# Fitting an antibody to a cupin domain

The surface this antibody covers is made mostly of β-strands, with a short helical turn and nearby loops, and it mixes aromatic and charged side chains. It belongs to an (S)-ureidoglycine aminohydrolase cupin domain-containing protein from unclassified Spirochaetota. Every structure and binding effect described here is computed, not measured.

Target sequence: MDRISVEKLNRGEREVKGIDTWDIWEKEPSEFDWSYVDEEHCYIIEGLARIETADGTVEIKKGDYVVFPVGLKCKWKVIKRIKKYFRFE

Starting antibody Fv, heavy and light chains: VH: QVQLVQSGAEVKKPGSSVKVSCEASGVSLGNYAYSWVRQAPGQGLEWMGGIILIYGTTNYAQKFQGRVTITADGLTSTVYMELSRLRSEDTAVYFCARQPVAPFGIVYRNIIWGQGTMVTVSA VL: DIQMTQSPSSLSASVGDRVTITCRASQSIDLSLNWYQQKPGKAPSLLIFSASYLQSGVPSRFSGSGSGTDFTLTISSLQPEDFATYYCQQDYDYRLTFGQGTKVEIK

Co-folded model of the target and the binder:
């Protein structure tokens, strides 16, 4: 996988992954660069961000299950205070 | 499910060195910071140092500077702590711990601990 | 280095008592303060992170408060399984600096 993926998971899928046991990160509106050494899986609890990559911009928001691929370099633009479960794989 | 599995107990003589391993079972070392913390019998928890893999940096507590070396092997997903010139007061349980590295913000950090490694230093 | 000072070093309390433990940092660490419970022969177990957030599975009788330099762990109604040593720990700078610990004995 070499692109950000965004999808919705039903409740059963979220329970199987144990998402409610994952680490949580929260950030006010801001911009920052980030690089992914490992694949990150996250579930957006609230908020809104735009992720700029070499292949274009991806919007992520409340309810999204997002996977950031290994090696991705991007710019995060947090538009609304964002809160997410996350885990590196 | 992530586990940190540490090497077994060791008995060492004063003046020698010990190298304790900590394997991140089932996952890569990734975007995590790894720390070594020890606890002498009946004593509190003492941070010795750590390594932040994505930055390639190591930091040591002043007390252990010059005696401790922390390294990582990404191929085996293992972090090591080596403590040299051992003394009897180095007798302790040594723990590795892992915490996620994230951009500056409010981080609800879930620290995962290894099971601990007893190192006994005696003549 | 950031120094963490806990008070008291030990205490005795009865089942049902309200117990309060304090922790002071030598400089501001904002909300980067965790509380741990440790029972003999076990690794520390996280109770509270970011000063006031309960770790999953921790009973609601545990609570944390504070910011900056002064922090408090409260057990609202002490239970038999709560006798243990409690540590505060800062992670403001990825160094896991601990307080000296507070031993809670049930009597």
């Amino acid at each position: 996988m070499d692109r950000i993926s965004v999808e919705k998971l039903n409740r059963g899928e979220r329970e199987v992954k144990g998402i409610d046991t994952w680490d949580i990160w929260e950030k006010e509106p801001s911009e920052f660069d980030w690089s992914y050494v490992d694949e990150e899986h996250c579930y957006i609890i609230e908020g809104l961000a735009r992720i700029e990559t070499a292949d274009g911009t991806v919007e992520i928001k409340k309810g999204d299950y997002v996977v950031f691929p290994v090696g991705l370099k991007c710019k995060w633009k947090v538009i609304k205070r964002i809160k997410k479960y996350f885990r590196f794989e | 499910q992530v586990q940190l599995v540490q090497s077994g107990a060791e008995v060492k003589k004063p003046g020698s060195s010990v190298k304790v391993s900590c394997e991140a079972s089932g996952v890569s070392l990734g975007n995590y910071a790894y720390s070594w913390v020890r606890q002498a019998p009946g004593q509190g928890l003492e941070w010795m140092g750590g390594i932040i893999l994505i930055y390639g940096t190591t930091n040591y507590a002043q007390k252990f500077q010059g005696r401790v070396t922390i390294t990582a092997d990404g191929l085996t997903s293992t972090v090591y702590m080596e403590l040299s010139r051992l003394r009897s007061e180095d007798t302790a349980v040594y723990f590795c711990a892992r915490q996620p590295v994230a951009p500056f913000g409010i981080v609800y950090r879930n620290i995962i601990w290894g099971q601990g490694t007893m190192v006994t230093v005696s003549a | 280095d950031i120094q963490m000072t806990q008070s008291p070093s030990s205490l005795s309390a009865s089942v049902g008592d309200r117990v309060t433990i304090t922790c002071r940092a030598s400089q501001s660490i904002d909300l980067s303060l965790n509380w741990y419970q440790q029972k003999p022969g076990k690794a520390p177990s996280l109770l509270i992170f970011s000063a006031s957030y309960l770790q999953s599975g921790v009973p609601s009788r545990f609570s944390g408060s504070g910011s900056g330099t002064d922090f408090t762990l409260t057990i609202s109604s002490l239970q038999p399984e709560d006798f243990a040593t409690y540590y505060c720990q800062q992670d403001y700078d990825y160094r896991l600096t601990f307080g000296q610990g507070t031993k809670v004995e049930i009597k």

Residues are numbered sequentially along each chain. Each design mutates the best design so far and is compared with it. At the outset that is the starting antibody, whose position on the target is uncertain.

## The heavy-chain loops CDR-H1 and CDR-H3

Heavy Gly30Asn, placed in CDR-H1, leaves predicted binding about where it was. Asparagine adds a polar amide, but neither version docks reliably enough to show a partner for it. Gly30 stays.

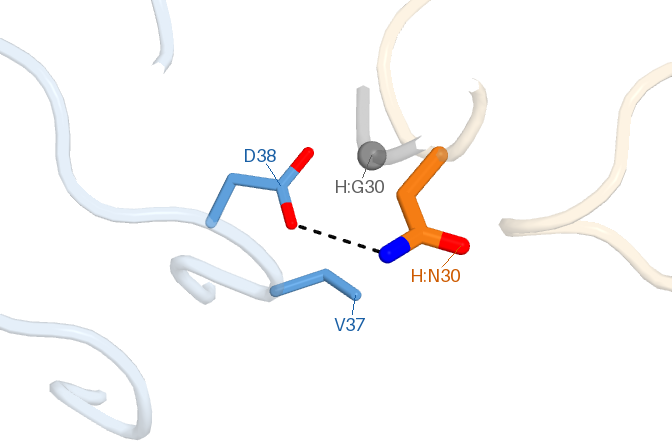
Heavy Gly30Asn with target Val37 and Asp38; in all close-ups the old side chain is gray, the new one orange and the target's residues blue. Each close-up shows one of several predicted models, with close polar atoms joined by dashes; the text goes by what most predictions agree on, which may be fewer bonds.

Introducing heavy Tyr108Phe into CDR-H3 leaves the predicted affinity essentially unchanged. This design does settle into a credible complex, in which Phe108 lies against target Ile24, Trp25 and Glu26 and pairs backbone to backbone with Ile24. The clearer picture brings no evident gain, and the mutation is set aside.

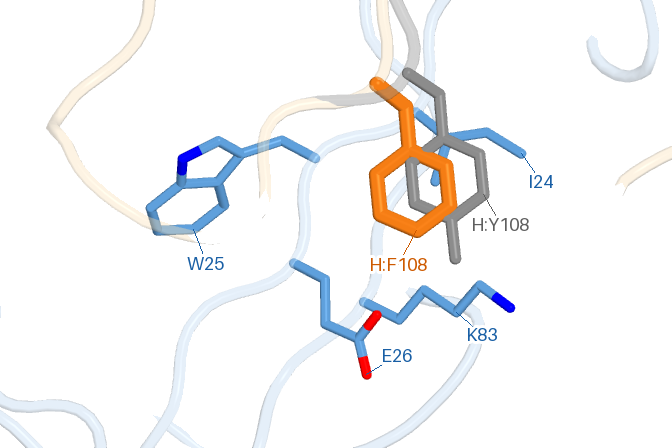
Heavy Tyr108Phe with target Ile24, Trp25, Glu26 and Lys83.

With heavy Tyr108Trp, computed target engagement is comparable to that of the starting antibody. The docking remains uncertain, so no contacts can be assigned to the larger ring. Exchanging one aromatic for another achieves little here, and Tyr108 is retained.

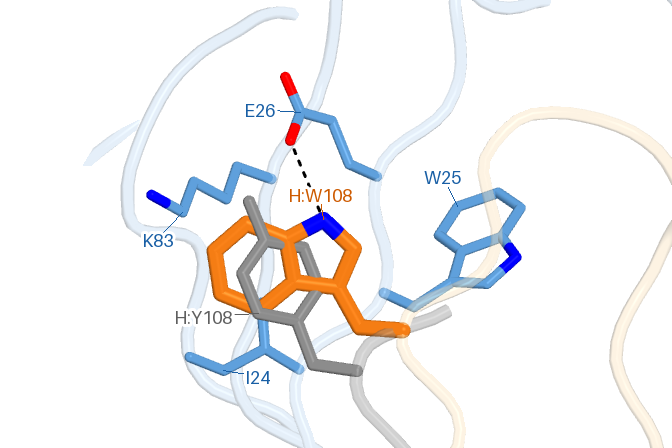
Heavy Tyr108Trp with target Ile24, Trp25, Glu26 and Lys83.

The heavy Tyr32Trp design is expected to bind about as strongly as the starting antibody. Tryptophan offers CDR-H1 more aromatic surface, but the complex is still too poorly defined to show whether it is used. Tyr32 remains.

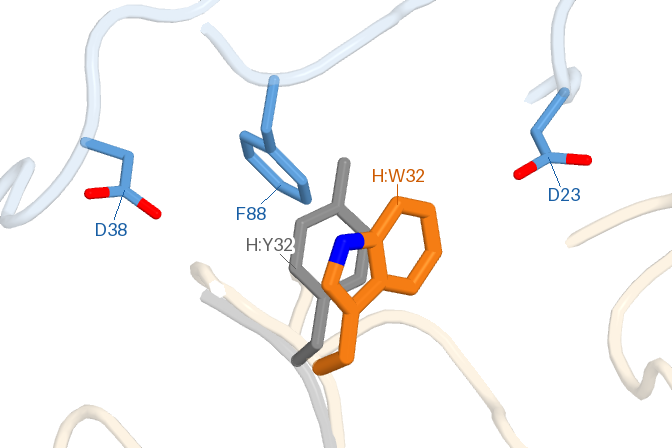
Heavy Tyr32Trp with target Asp23, Asp38 and Phe88.

Heavy Asn31Trp shifts predicted binding unfavorably. Neither version has dependable contacts to compare, though a bulky ring may be hard to accommodate in place of a small polar group. The mutation is discarded.

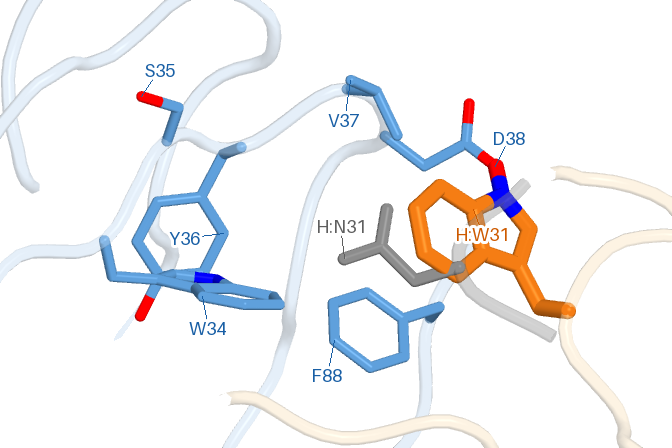
Heavy Asn31Trp with target Trp34, Ser35, Tyr36, Val37, Asp38 and Phe88.

## The target's aromatic patch and its rim

Introducing heavy Ala102Thr increases the predicted affinity. Where the alanine version has no settled position, the antibody now docks with Thr102 of CDR-H3 against target Trp25 and Phe86. The short, branched side chain plausibly fills space beside these rings that alanine cannot reach. This becomes the best design so far.

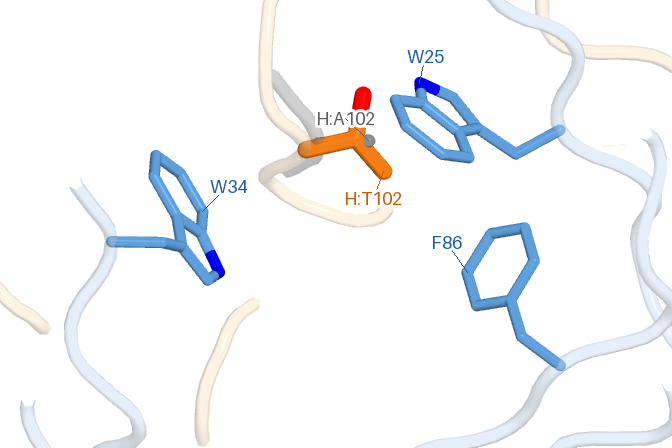
Heavy Ala102Thr with target Trp25, Trp34 and Phe86.

With heavy Gly30Arg, computed engagement falls sharply. Gly30 only grazes target Asp38, and although arginine might seem a natural partner for that acid, the complex loses its definition. Since asparagine was neutral here in the starting antibody, arginine's length or charge is a likelier cause than the loss of glycine itself. Gly30 is kept.

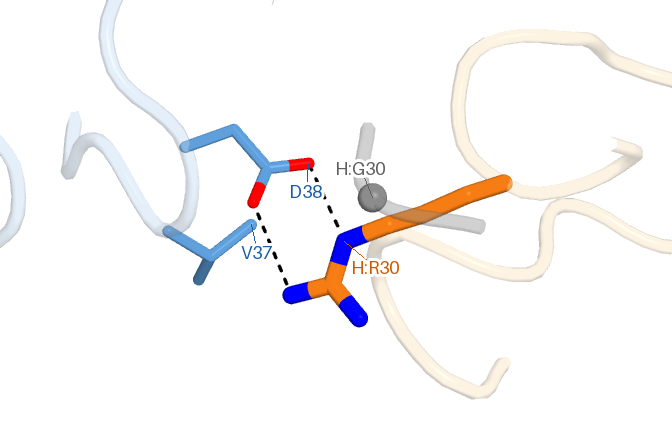
Heavy Gly30Arg with target Val37 and Asp38.

The heavy Tyr55Phe design is predicted to bind more strongly than the best design so far. This CDR-H2 residue makes only glancing contact with target Trp34 both before and after, so the contacts do not explain the gain. Removing a hydroxyl may make the ring a better neighbor for a nonpolar surface. Phe55 is carried forward.

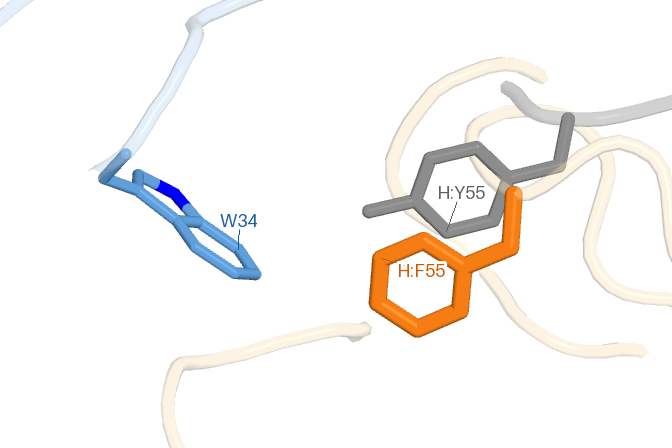
Heavy Tyr55Phe with target Trp34.

## CDR-H1 beside target Asp38 and Phe88

Heavy Asn31Ser shifts predicted binding favorably. Both residues rest on target Phe88 and use their own backbone to hydrogen-bond to target Asp38. The asparagine side chain, however, bonds to the backbone of Asp38, whereas serine bonds to the acidic side chain and fits closely against the residue. A small hydroxyl donor appears well matched to this carboxylate, which is consistent with the earlier setback from tryptophan. Ser31 joins the best design so far.

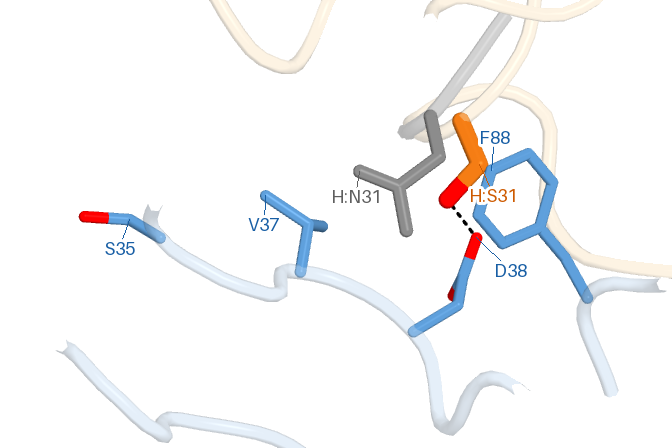
Heavy Asn31Ser with target Ser35, Val37, Asp38 and Phe88.

Introducing heavy Tyr32Trp into this updated background leaves the predicted affinity about the same. Either ring leans on target Phe88, and the larger one finds no new partner. Tyrosine seems to supply what the site can use, and it stays.

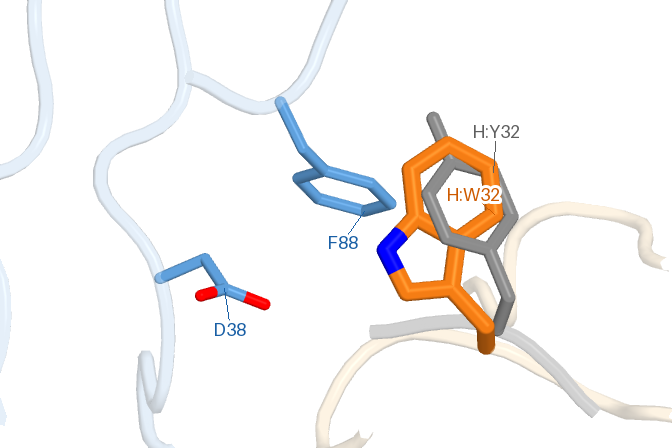
Heavy Tyr32Trp with target Asp38 and Phe88.

## CDR-H3 along the target's strand

With heavy Phe104Gly and heavy Tyr108Ser together, computed engagement improves. Before the change, the backbone of Phe104 hydrogen-bonds to target Lys27. Tyr108 lies across target Ile24, Glu26 and Lys83, bonding to Glu26 and pairing with the Ile24 backbone. Afterwards, Gly104 merely brushes Lys27, and Ser108 brushes target Asp23. Heavy Ile106 also loses its backbone pairing with Glu26, and heavy Ser31 its close packing against Asp38.

The gains lie elsewhere: heavy Ile54 meets target Trp34, heavy Pro100 meets Asp23, and heavy Thr102 forms a hydrogen bond to target Trp25. Removing the large rings may let the loop reseat itself, although neither mutation can be credited separately. Both are carried forward.

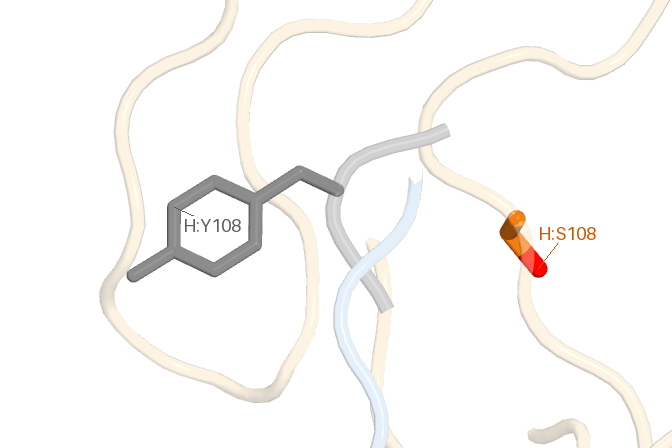
Heavy Tyr108Ser, with the old binder laid onto the new pose and no target residue near enough to be drawn.

The design combining heavy Ser108Arg with light Phe49Tyr is expected to bind far more weakly than the best design so far. Beforehand, Ser108 skims target Asp23, and the framework residue Phe49 sits against target Ile24. Afterwards no reliable complex emerges. Arginine could crowd the loop, or the added hydroxyl could disturb a nonpolar contact, but the pair does not separate these possibilities. Neither mutation is kept.

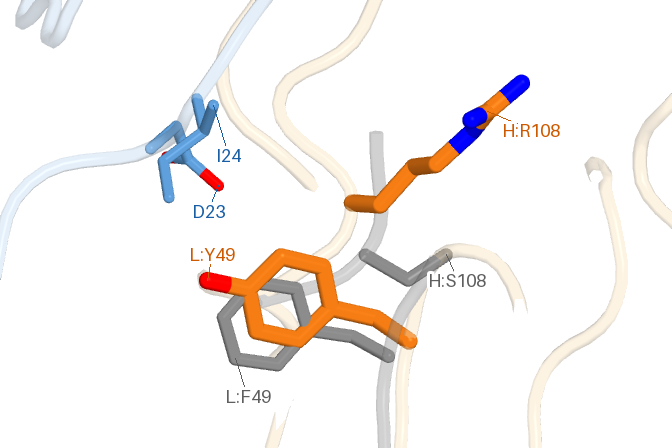
Light Phe49Tyr and heavy Ser108Arg with target Asp23 and Ile24, the variant laid onto the earlier design's pose.

Heavy Thr102Met and heavy Asn110Lys together shift predicted binding strongly for the worse. Met102 still touches target Trp25 and Phe86 and extends to Phe88, but it gives up threonine's hydrogen bond to Trp25. Lys110 keeps the bond from its backbone to target Asp23, yet loses asparagine's packing against that residue and its bond to the backbone of target Thr21.

Heavy Pro100 and Val107 also come away from Asp23, and heavy Ile54 from target Trp34. The longer side chains may disturb a close fit, though the share of each is unknown. Both are discarded.

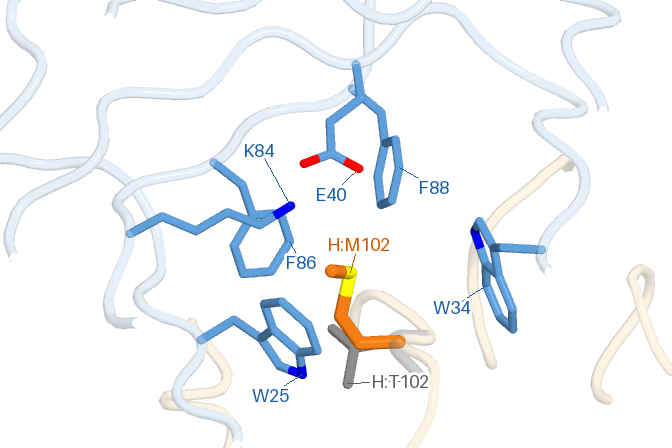
Heavy Thr102Met with target Trp25, Trp34, Glu40, Lys84, Phe86 and Phe88.

Introducing heavy Asn110Phe alone greatly decreases the predicted affinity, and the docking becomes uncertain. Phenylalanine cannot reproduce the amide's hydrogen bond to the Thr21 backbone, and it would bring a bulky nonpolar ring next to Asp23. Together with the lysine-containing design, this suggests a need for a compact polar residue. Asn110 stays.

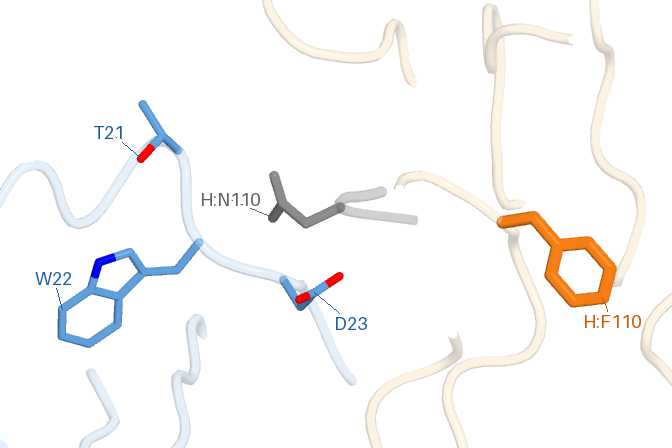
Heavy Asn110Phe with target Thr21, Trp22 and Asp23, the variant laid onto the earlier design's pose.

## Around target Asp38 and Asp23

With heavy Ser31Ile, computed engagement is greatly reduced. Ser31 hydrogen-bonds to target Asp38 and rests on Phe88, whereas the isoleucine design finds no dependable position. Isoleucine, like tryptophan, is larger and mostly nonpolar, and both fare poorly where asparagine and especially serine fit. Size and polarity probably both matter, and Ser31 is retained.

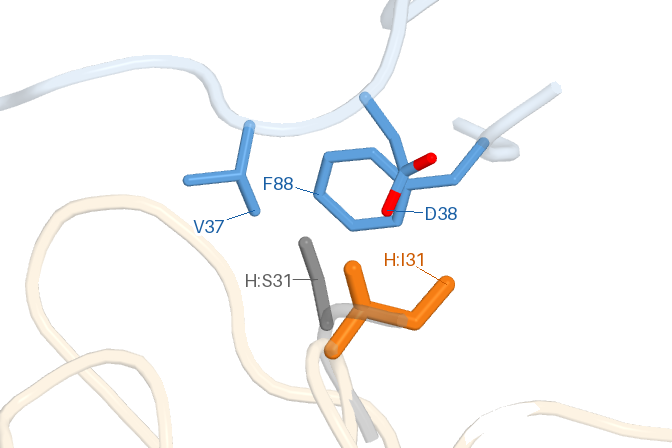
Heavy Ser31Ile with target Val37, Asp38 and Phe88.

The heavy Val107Asn design is predicted to bind much less strongly than the best design so far. Valine nestles against target Asp23 and Phe86, while asparagine leaves both and only skims target Ile24 and Trp25. New hydrogen bonds appear from heavy Ser28 to target Asp38, from the heavy Gly104 backbone to Trp25, and between the backbones of heavy Ile106 and target Glu26.

Meanwhile, heavy Phe55 loses its packing on target Trp34, heavy Pro100 leaves Asp23, and heavy Thr102 loses its bond to Trp25. The new polar contacts apparently cannot replace a nonpolar anchor that helps position the loop. Val107 is kept.

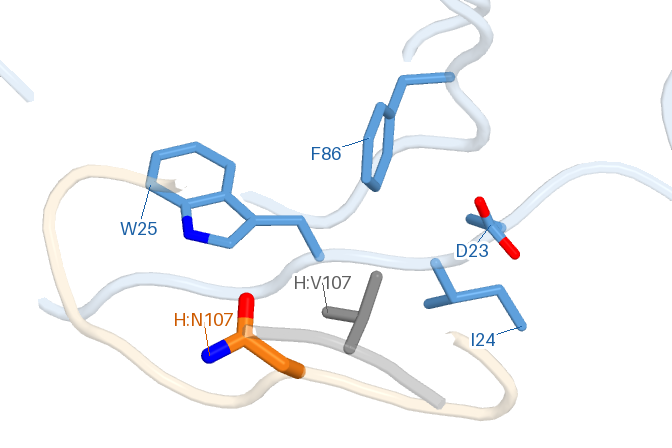
Heavy Val107Asn with target Asp23, Ile24, Trp25 and Phe86.

## What the target asks of a binder

The best design overall carries heavy Asn31Ser, Tyr55Phe, Ala102Thr, Phe104Gly and Tyr108Ser, with the light chain unchanged. It is predicted to bind far better than the starting antibody, through a well-defined modelled interface.

Final heavy and light chains: VH: QVQLVQSGAEVKKPGSSVKVSCEASGVSLGSYAYSWVRQAPGQGLEWMGGIILIFGTTNYAQKFQGRVTITADGLTSTVYMELSRLRSEDTAVYFCARQPVTPGGIVSRNIIWGQGTMVTVSA VL: DIQMTQSPSSLSASVGDRVTITCRASQSIDLSLNWYQQKPGKAPSLLIFSASYLQSGVPSRFSGSGSGTDFTLTISSLQPEDFATYYCQQDYDYRLTFGQGTKVEIK

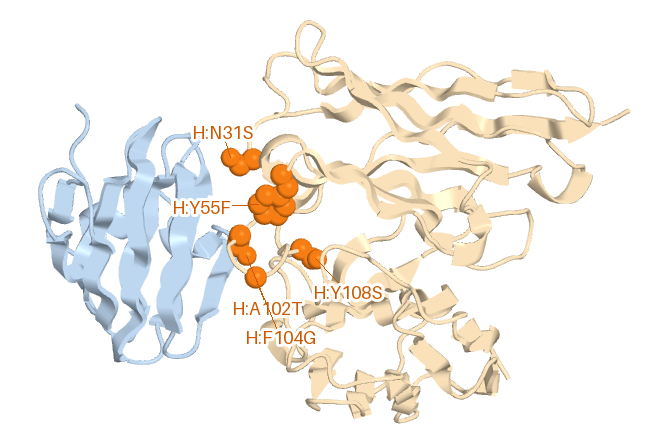
The whole final complex, with the target pale blue, the binder pale orange and the side chains that differ from the start shown as orange spheres.

The predictions favor compact, closely fitting side chains over the target's aromatic patch. Heavy Thr102 packs against Trp25 and Phe86 while hydrogen-bonding to Trp25, and nonpolar heavy Val107 covers Phe86 and Asp23. Heavy Ile54 and Phe55 cover Trp34, and the ring of heavy Tyr32 meets Phe88.

At the acidic sites they favor small, uncharged polar residues: heavy Ser31 for Asp38, and heavy Asn110 for Asp23 and the Thr21 backbone. Small residues at heavy 104 and 108 are favored as a pair.

Other contacts complete the modelled interface, though no mutation isolates their value. Heavy Pro100 lies on target Asp23 and Phe86, heavy Pro103 lies on Trp25, Phe32 and Trp34, and heavy Arg109 bonds to the backbone of Asp20 and Trp22. Light Phe49 covers target Ile24, and light Tyr53 bonds to Lys83.

The predictions argue against bulky nonpolar residues at heavy 31 or 110, a polar amide at heavy 107, and arginine at heavy 30. None of the designs that add a positive charge near the target's aspartates is expected to bind better, so on this surface the predictions favor close fit and well-placed hydrogen bonds over added bulk or charge.